Mutating a minibinder against a TlpA family reductase

The target was a TlpA family protein disulfide reductase from Streptomyces.

Target sequence: MKEGERPPAPDFSGTTLEGRTVHLSDYRGEVVVVNAWASWCGPCRIEAPELKKIQQRWKSRGLQVLGIDHDNNRADALAFQHDHHLGYPSLHDPSGRQALKLPHGLVNPQSLPFTIVVDEDGRIAAAQMGAVTATALRKAVTPLLRAAGKTPAAS

Starting binder sequence: MTLEEKNAELLEYMKKLGGFPGYQYVMNNPELAEKYYDEWYALVPEELKPDMRRMLELLKEIQRELAQ

Modelled complex:
């Protein structure tokens, strides 16, 4: 999305699967990849390694992944997080209420998975329904990281 | 039912129906799914047809409320 077209992201907030309180606004100054998932979601399993790659590669360069888990059964979500070695926090959101806060027409908030990219100022810069790849995520986040002064351009 | 309660119920249907191959088509293309309803609905296993109908009704209700 062009900079002037970026709506503010909702302040996704709640308790992580481990029991910590997290707000999206805690990550101001970073580029945040927000990913909606559930353990029973087949395409979510396919994309999990791709999200892990992005977190591992870019975490020290001003990027954070924040999951939003839609499992009703928290134990199933914890098992998925453990089994796939997800190295990022996820909010537990069994009613899907966080997704309902998204601006209309951005994604279908009832589809899983979906991913939004939030810039350093807390505005939505990109959104995608369906599974993502690390390549697509890198293309979306690299300009934002450069604009934030996190990754100087290599000529 | 509140919007959150409707969405929670929708997620349970999505979990139950997530193995059906046409699911992504329906969720991503509601207008085409309505237009070609007879074609894709015939492919839904008979035991899942009532759940699919309820999911679609609920999805329409939720999306109508979100558009307000």
């Amino acid at each position: 999305m062009k900079e002037g077209e970026r709506p503010p992201a909702p302040d996704f907030s709640g308790t992580t699967l481990e029991g910590r309180t997290v707000h999206l606004s805690d990550y101001r100054g970073e580029v945040v990849v927000v990913n909606a998932w559930a353990s029973w979601c087949g395409p979510c399993r396919i994309e999990a390694p791709e999200l892990k790659k992005i977190q591992q590669r870019w975490k020290s360069r001003g990027l954070q992944v924040l999951g939003i888990d839609h499992d009703n059964n928290r134990a199933d979500a914890l098992a998925f997080q453990h089994d796939h070695h997800l190295g990022y926090p996820s909010l537990h959101d069994p009613s899907g209420r966080q997704a309902l806060k998204l601006p209309h027409g951005l994604v279908n908030p009832q589809s899983l998975p979906f991913t939004i990219v939030v810039d350093e100022d807390g505005r939505i810069a990109a959104a995608q329904m369906g599974a993502v790849t690390a390549t697509a995520l890198r293309k979306a986040v690299t300009p934002l990281l450069r604009a934030a002064g996190k990754t100087p351009a290599a000529s | 039912m509140t919007l959150e309660e409707k969405n929670a119920e929708l997620l349970e249907y999505m979990k139950k129906l997530g193995g059906f191959p046409g699911y992504q088509y329906v969720m991503n293309n509601p207008e085409l799914a309505e237009k070609y309803y007879d074609e894709w609905y015939a492919l839904v296993p008979e035991e899942l047809k009532p759940d699919m109908r309820r999911m679609l009704e609920l999805l329409k209700e939720i999306q109508r409320e979100l558009a307000q």

Every structure and effect described here comes from comparing computed predictions, not from measurement.

The L3M+L66S variant of the binder was predicted to bind far less strongly than the starting design. Both leucines, one in helix 1 and one in helix 4, had rested against target L100, and the variant could not be placed on the target with confidence. Methionine is still greasy, but serine is small and polar, so a thinner hydrophobic cover for L100 is a plausible cause.

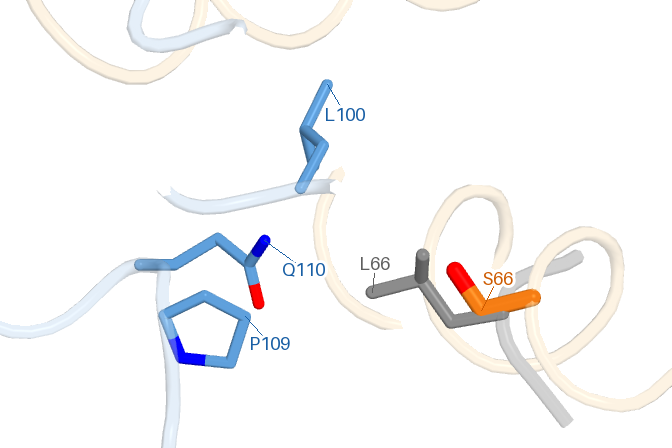
L66S is laid onto the earlier pose near target L100, P109 and Q110, with the old side chain gray, the new one orange and target residues blue. The close-ups each come from a single predicted structure, whose polar contacts are dashed; the text follows the consensus of the predictions, so the two can differ.

With I62Y+L66I, predicted affinity fell sharply from that of the starting design. In helix 4, I62 had packed against target Q110 and L66 against target L100. No reliable pose emerged. Tyrosine adds a bulky ring and isoleucine branches close to the backbone, so either could have spoiled the fit.

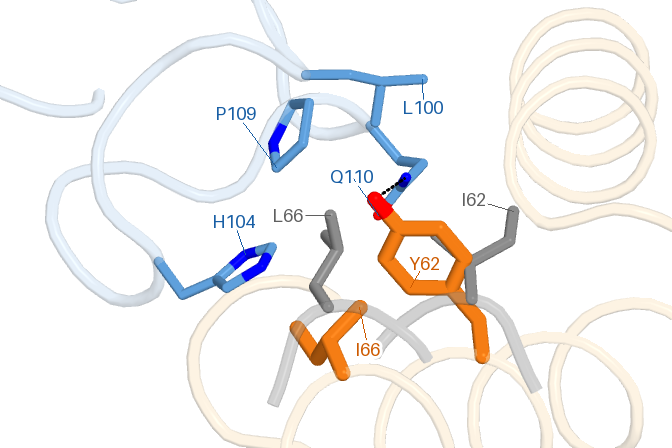
I62Y+L66I is shown with target L100, H104, P109 and Q110.

E4A+M14G+Q24N made predicted binding much weaker and left the pose uncertain. E4 had lain against target R97, M14 had covered target W40, Q110 and L112, and Q24 in helix 2 had hydrogen-bonded to the backbone of target L112. All three side chains were shortened, and glycine also tends to destabilize a helix, so several losses may have added up.

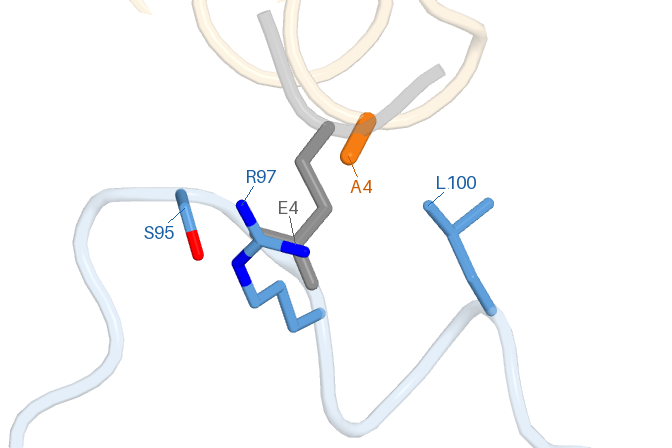
E4A is shown with target S95, R97 and L100.

Variant E12I+K15F gave a predicted loss of affinity. In helix 1, E12 had only grazed target N72, while K15 had leaned on target W40. Phenylalanine might seem a natural partner for tryptophan, but no dependable pose showed such a pairing. Two hydrophobic replacements may have suited this partly polar edge poorly, and the starting design remained the best design so far.

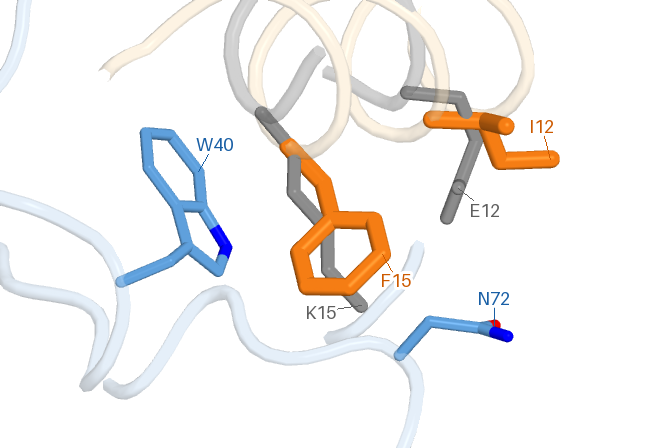
K15F+E12I is shown with target W40 and N72.

The L10R+M27I variant was predicted to bind more strongly, and it became the best design so far. L10 in helix 1 had simply packed against target Q110, whereas arginine kept that packing and hydrogen-bonded to both its side chain and its backbone. A long side chain with a polar tip suits a glutamine in this way. In helix 2, M27 had packed on target Q110 and bonded through its backbone to target N108, but I27 only brushed target S111 and L112.

Elsewhere, binder K15 gained a salt bridge to target D76, and the backbone of binder L59 bonded to target Q110, although binder N7 lost its own bond to that glutamine. The arginine is an attractive explanation, but neither mutation was tried alone.

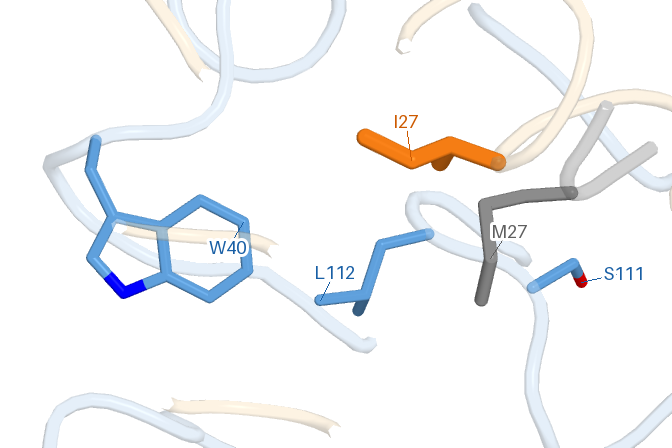
M27I is shown with target W40, S111 and L112, the old binder laid onto the new pose.

For N7V+R10L+L11M, predicted affinity dropped far below that of the best design so far, with no trustworthy pose. N7 had hydrogen-bonded to the backbone of target S95 and G96, R10 had held target Q110, and L11 had packed on target W40 and H70. Valine and leucine have no side-chain hydrogen-bonding groups, so helix 1 probably lost its polar anchors.

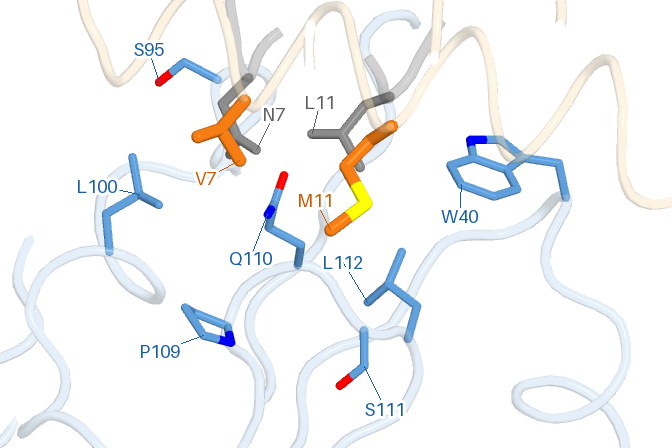
L11M+N7V is laid onto the earlier pose near target W40, S95, L100 and Q110.

A8K+N29D made predicted binding weaker. Lysine at position 8 in helix 1 packed against target S95 as alanine had, while loop position 29 had no lasting contact before or after. Binder N7 lost its bond to the backbone of target G96. That may have mattered, but the contacts did not reveal which mutation was responsible.

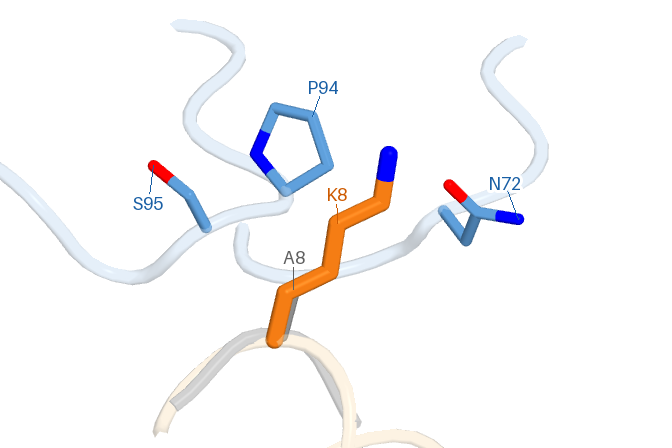
A8K is shown with target N72, P94 and S95.

Variant A8S+I62L brought a large predicted loss of affinity and could not be positioned reliably. A8 had sat against target S95, and I62 against target Q110. Both changes look mild, but serine favors a helix less than alanine does, and leucine branches differently from isoleucine. Either site may have been sensitive to such small differences.

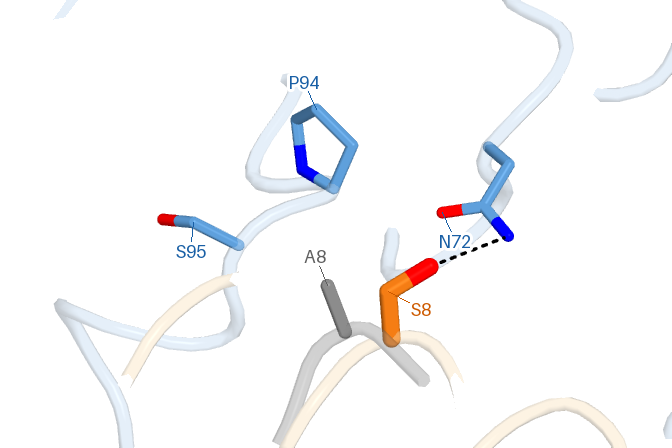
A8S is shown with target N72, P94 and S95.

The N7Y+I62N variant was expected to bind far less strongly, and its placement was uncertain. A tyrosine ring is unlikely to reproduce the short-range bonds from binder N7 to the backbone of target S95 and G96. Asparagine at position 62 also removed the hydrophobic surface that had met target Q110, so either change could account for the result.

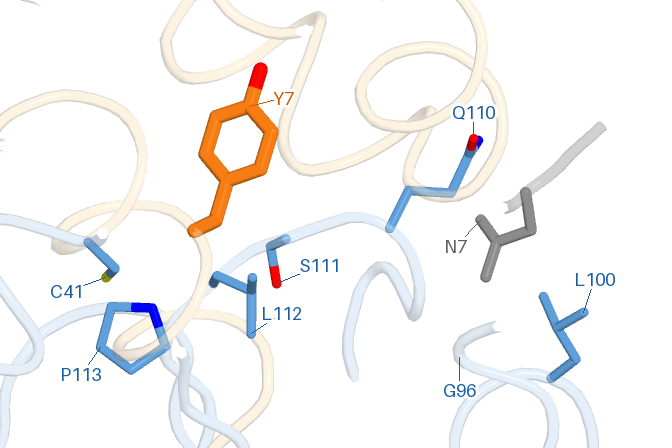
N7Y is laid onto the earlier pose near target G96, L100, Q110 and L112.

With R10N+L11H+I27Q, predicted affinity worsened greatly and no convincing pose was found. Asparagine probably lacked the reach of R10 toward target Q110, and histidine put a polar ring where L11 had met target W40 and H70. I27 had only lightly touched target S111 and L112, so its contacts offered little explanation.

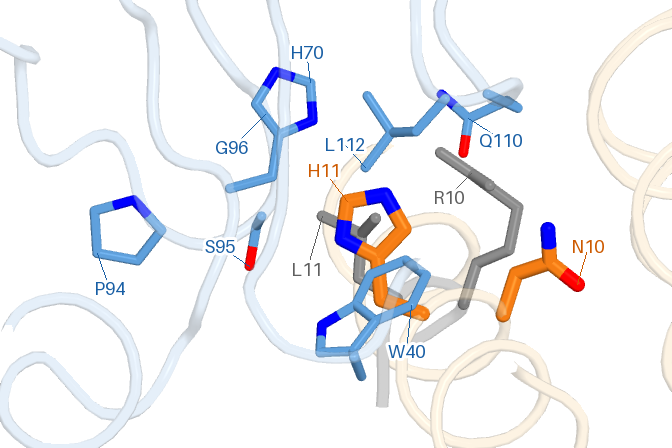
L11H+R10N is shown with target W40, H70, S95 and Q110.

A8K+K15H+G18S made predicted binding stronger, and all three mutations were carried forward. This time K8 hydrogen-bonded to target N72 as well as packing on target S95. H15 stayed against target W40 but gave up the lysine's salt bridge to target D76. In the loop after helix 1, S18 reached W40, where glycine had made no lasting contact. Binder L11 lost its packing on target W40, and binder E12 its packing on target N72.

The added hydrogen bond and the new contact with the tryptophan may have outweighed those losses. A8K had also been part of a design with weaker predicted binding, so its value could not be judged apart from its companions.

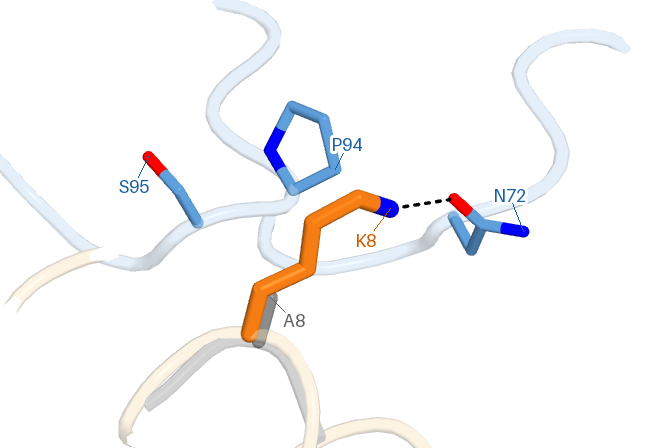
A8K is shown beside target N72, P94 and S95.

Variant Y41V+Q63N gave a predicted gain in affinity and became the best design so far. Q63 in helix 4 had bonded to target N108 and Q110 in the starting design, but by now it scarcely reached Q110. The shorter asparagine restored bonds to both, perhaps because its amide fitted the current pose better. Position 41 in helix 3 stayed out of steady contact, so any effect there was presumably indirect.

Binder E4 also gained a hydrogen bond to target S95, and binder I27 settled against target P43. Meanwhile, binder M14 and L66 lost their packing on target L112 and L100, respectively.

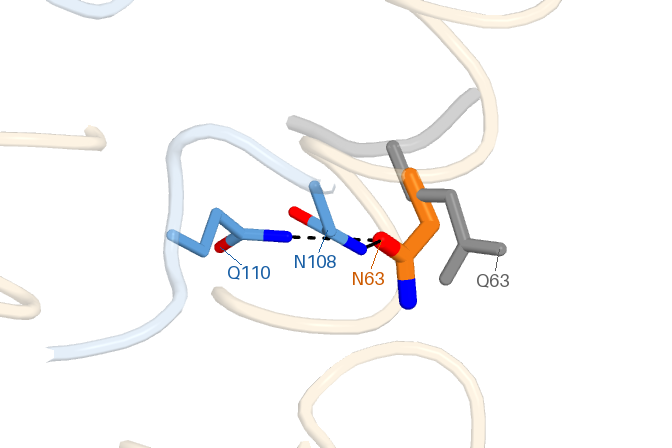
Q63N is shown with target N108 and Q110.

The M14W+I27V variant was predicted to bind far less strongly than that new best. Tryptophan touched more of the target than M14 had, adding S111 and L112 to W40. However, V27 lost the packing on target P43 and the backbone-to-backbone bond with target L112, bonding through its backbone to target N108 instead. Binder N28 shifted its bond from target L112 to S111, and binder E4 let go of target S95. The larger ring may have displaced the helices, though the valine could also have contributed.

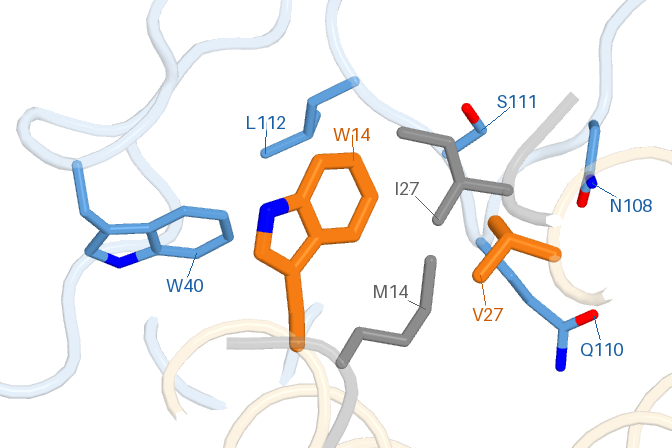
I27V+M14W is shown with target W40, N108, S111 and L112, the old binder laid onto the new pose.

For R10Y+I27N, predicted affinity was about the same, and the mutations were not kept. Y10 retained the packing on target Q110 and the bond to its backbone, while binder N7 took over bonding to its side chain. N27 gave up packing on target P43 but hydrogen-bonded to target S111 and the backbone of target L112. Binder E4 lost target S95, and binder L11 gained packing there. The exchanges seem to have balanced, suggesting that both positions allowed more than one chemistry.

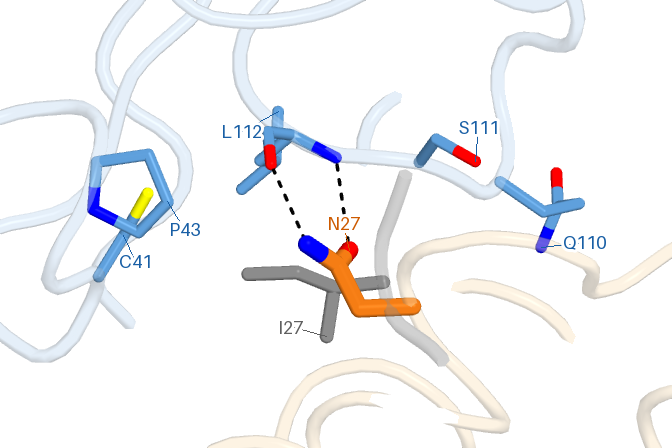
I27N is shown with target P43, Q110, S111 and L112.

E4I+L58V made predicted binding much weaker, with no dependable pose. E4 had hydrogen-bonded to target S95 and lain against the positively charged target R97, whereas L58 in helix 4 had hardly touched target Q110. Isoleucine offers neither a charge nor a side-chain hydrogen bond, although valine might also have disturbed the binder's own packing.

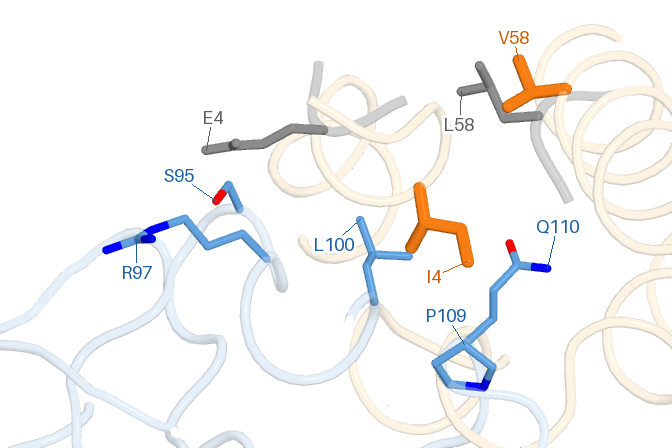
E4I+L58V is laid onto the earlier pose near target S95, R97, L100 and Q110.

Variant H15N+P30Q+I62Q produced a large predicted loss of affinity and an uncertain pose. H15 had rested on target W40, the loop residue P30 on target N108, Q110 and S111, and I62 on target Q110. Replacing two rings and a branched hydrocarbon with flexible amides probably weakened packing at several sites.

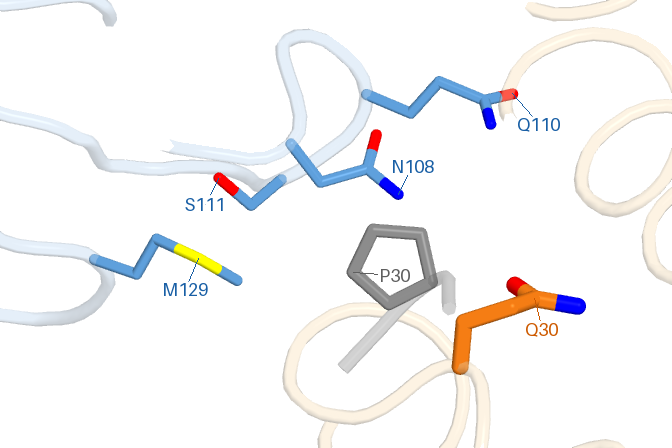
P30Q is laid onto the earlier pose near target N108, Q110, S111 and M129.

The M14Y+L58I variant was expected to bind far less strongly, and it could not be placed with confidence. M14 had packed on target W40, while L58 lay at the fringe of target Q110. As with tryptophan earlier, a rigid aromatic ring may have fitted less well than flexible methionine, though neither replacement was tried alone.

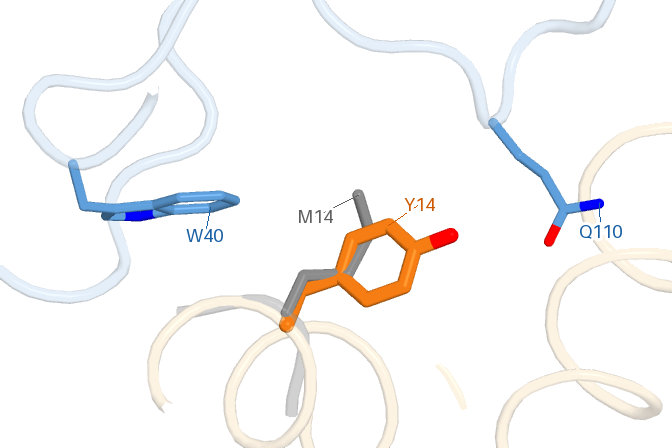
M14Y is laid onto the earlier pose near target W40 and Q110.

With L11F+L66I, predicted affinity declined steeply. F11 kept the leucine's contacts with target W40 and H70 and added target L112. I66, like L66 at this stage, packed on target P109 and bonded through its backbone to target H104. Binder E4 lost its hold on target S95, while binder N7 gained packing there. The ring may have nudged helix 1, but these modest changes did not explain so large a drop.

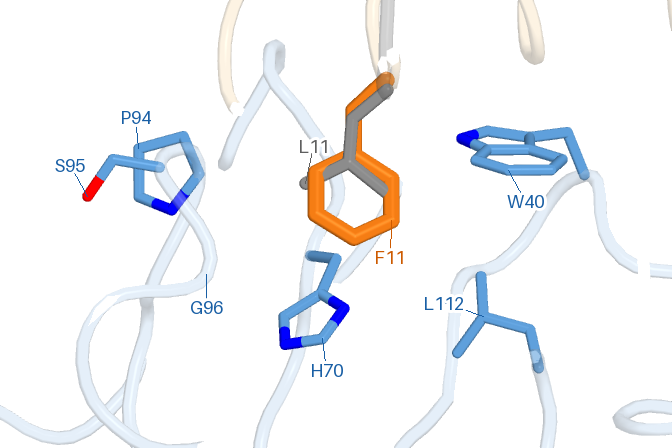
L11F is shown with target W40, H70, S95 and L112.

N29D+P30E+L48K made predicted binding weaker. Glutamate lost the proline's packing on target N108, Q110 and S111, while position 29 and position 48 in helix 4 made no steady contact in either form. Nearby, binder I27 lost target P43, and binder I27 and N28 both lost their bonds to the backbone of target L112. Losing the rigid proline and adding adjacent negative charges may have reshaped the loop.

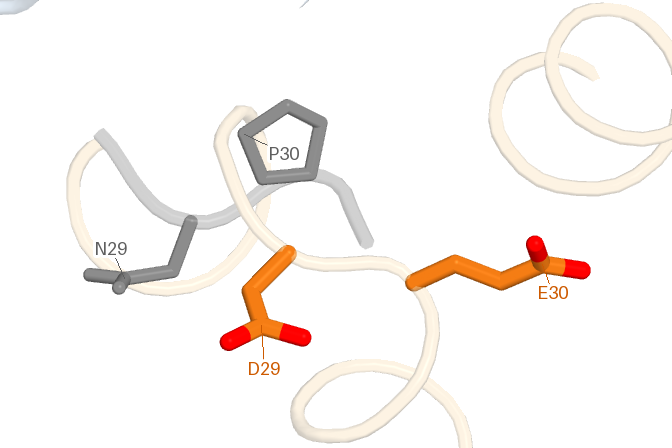
P30E+N29D is shown with the old binder laid onto the new pose and no target residue close enough to draw.

The best design overall carried A8K+L10R+K15H+G18S+M27I+Y41V+Q63N. It was predicted to bind far more strongly than the starting design, with a confidently modelled interface.

Final binder sequence: MTLEEKNKERLEYMHKLSGFPGYQYVINNPELAEKYYDEWVALVPEELKPDMRRMLELLKEINRELAQ

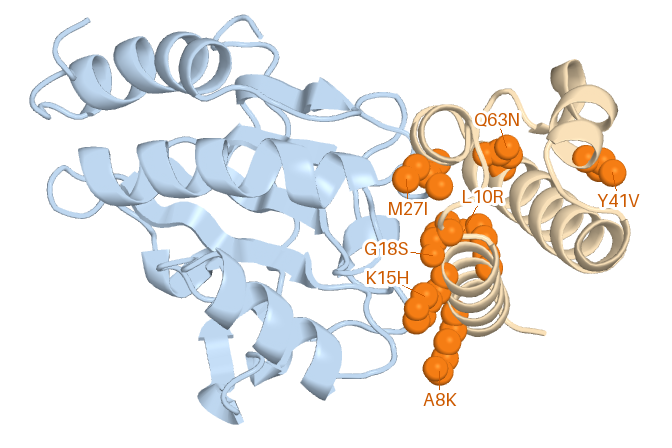
The final complex is shown with the target pale blue, the binder pale orange and the side chains that differ from the start as orange spheres.

The predictions favored a binder that surrounded target Q110 with both hydrogen bonds and packing. That meant a long hydrogen-bonding side chain at binder position 10, asparagine at 63, and close packing from P30, L59 and I62. Along helix 1, they favored polar partners for the target: E4 for S95 and R97, N7 for the backbone of S95 and G96, and K8 for N72.

Target W40 was best served by binder L11, M14, H15 and S18, while binder L3 covered target L100 and binder L66 met target H104 and P109. In helix 2, Y23 bonded to the backbone of target G42, Q24 and I27 packed on target P43, and I27 and N28 bonded to the backbone of target L112.

The predictions disfavored designs with large aromatic rings at binder positions 11 or 14, hydrophobic replacements for E4 or N7, aspartate at 29, or any tested substitute for P30, I62 or L66. Because mutations always came in groups, these preferences are inferences from combinations.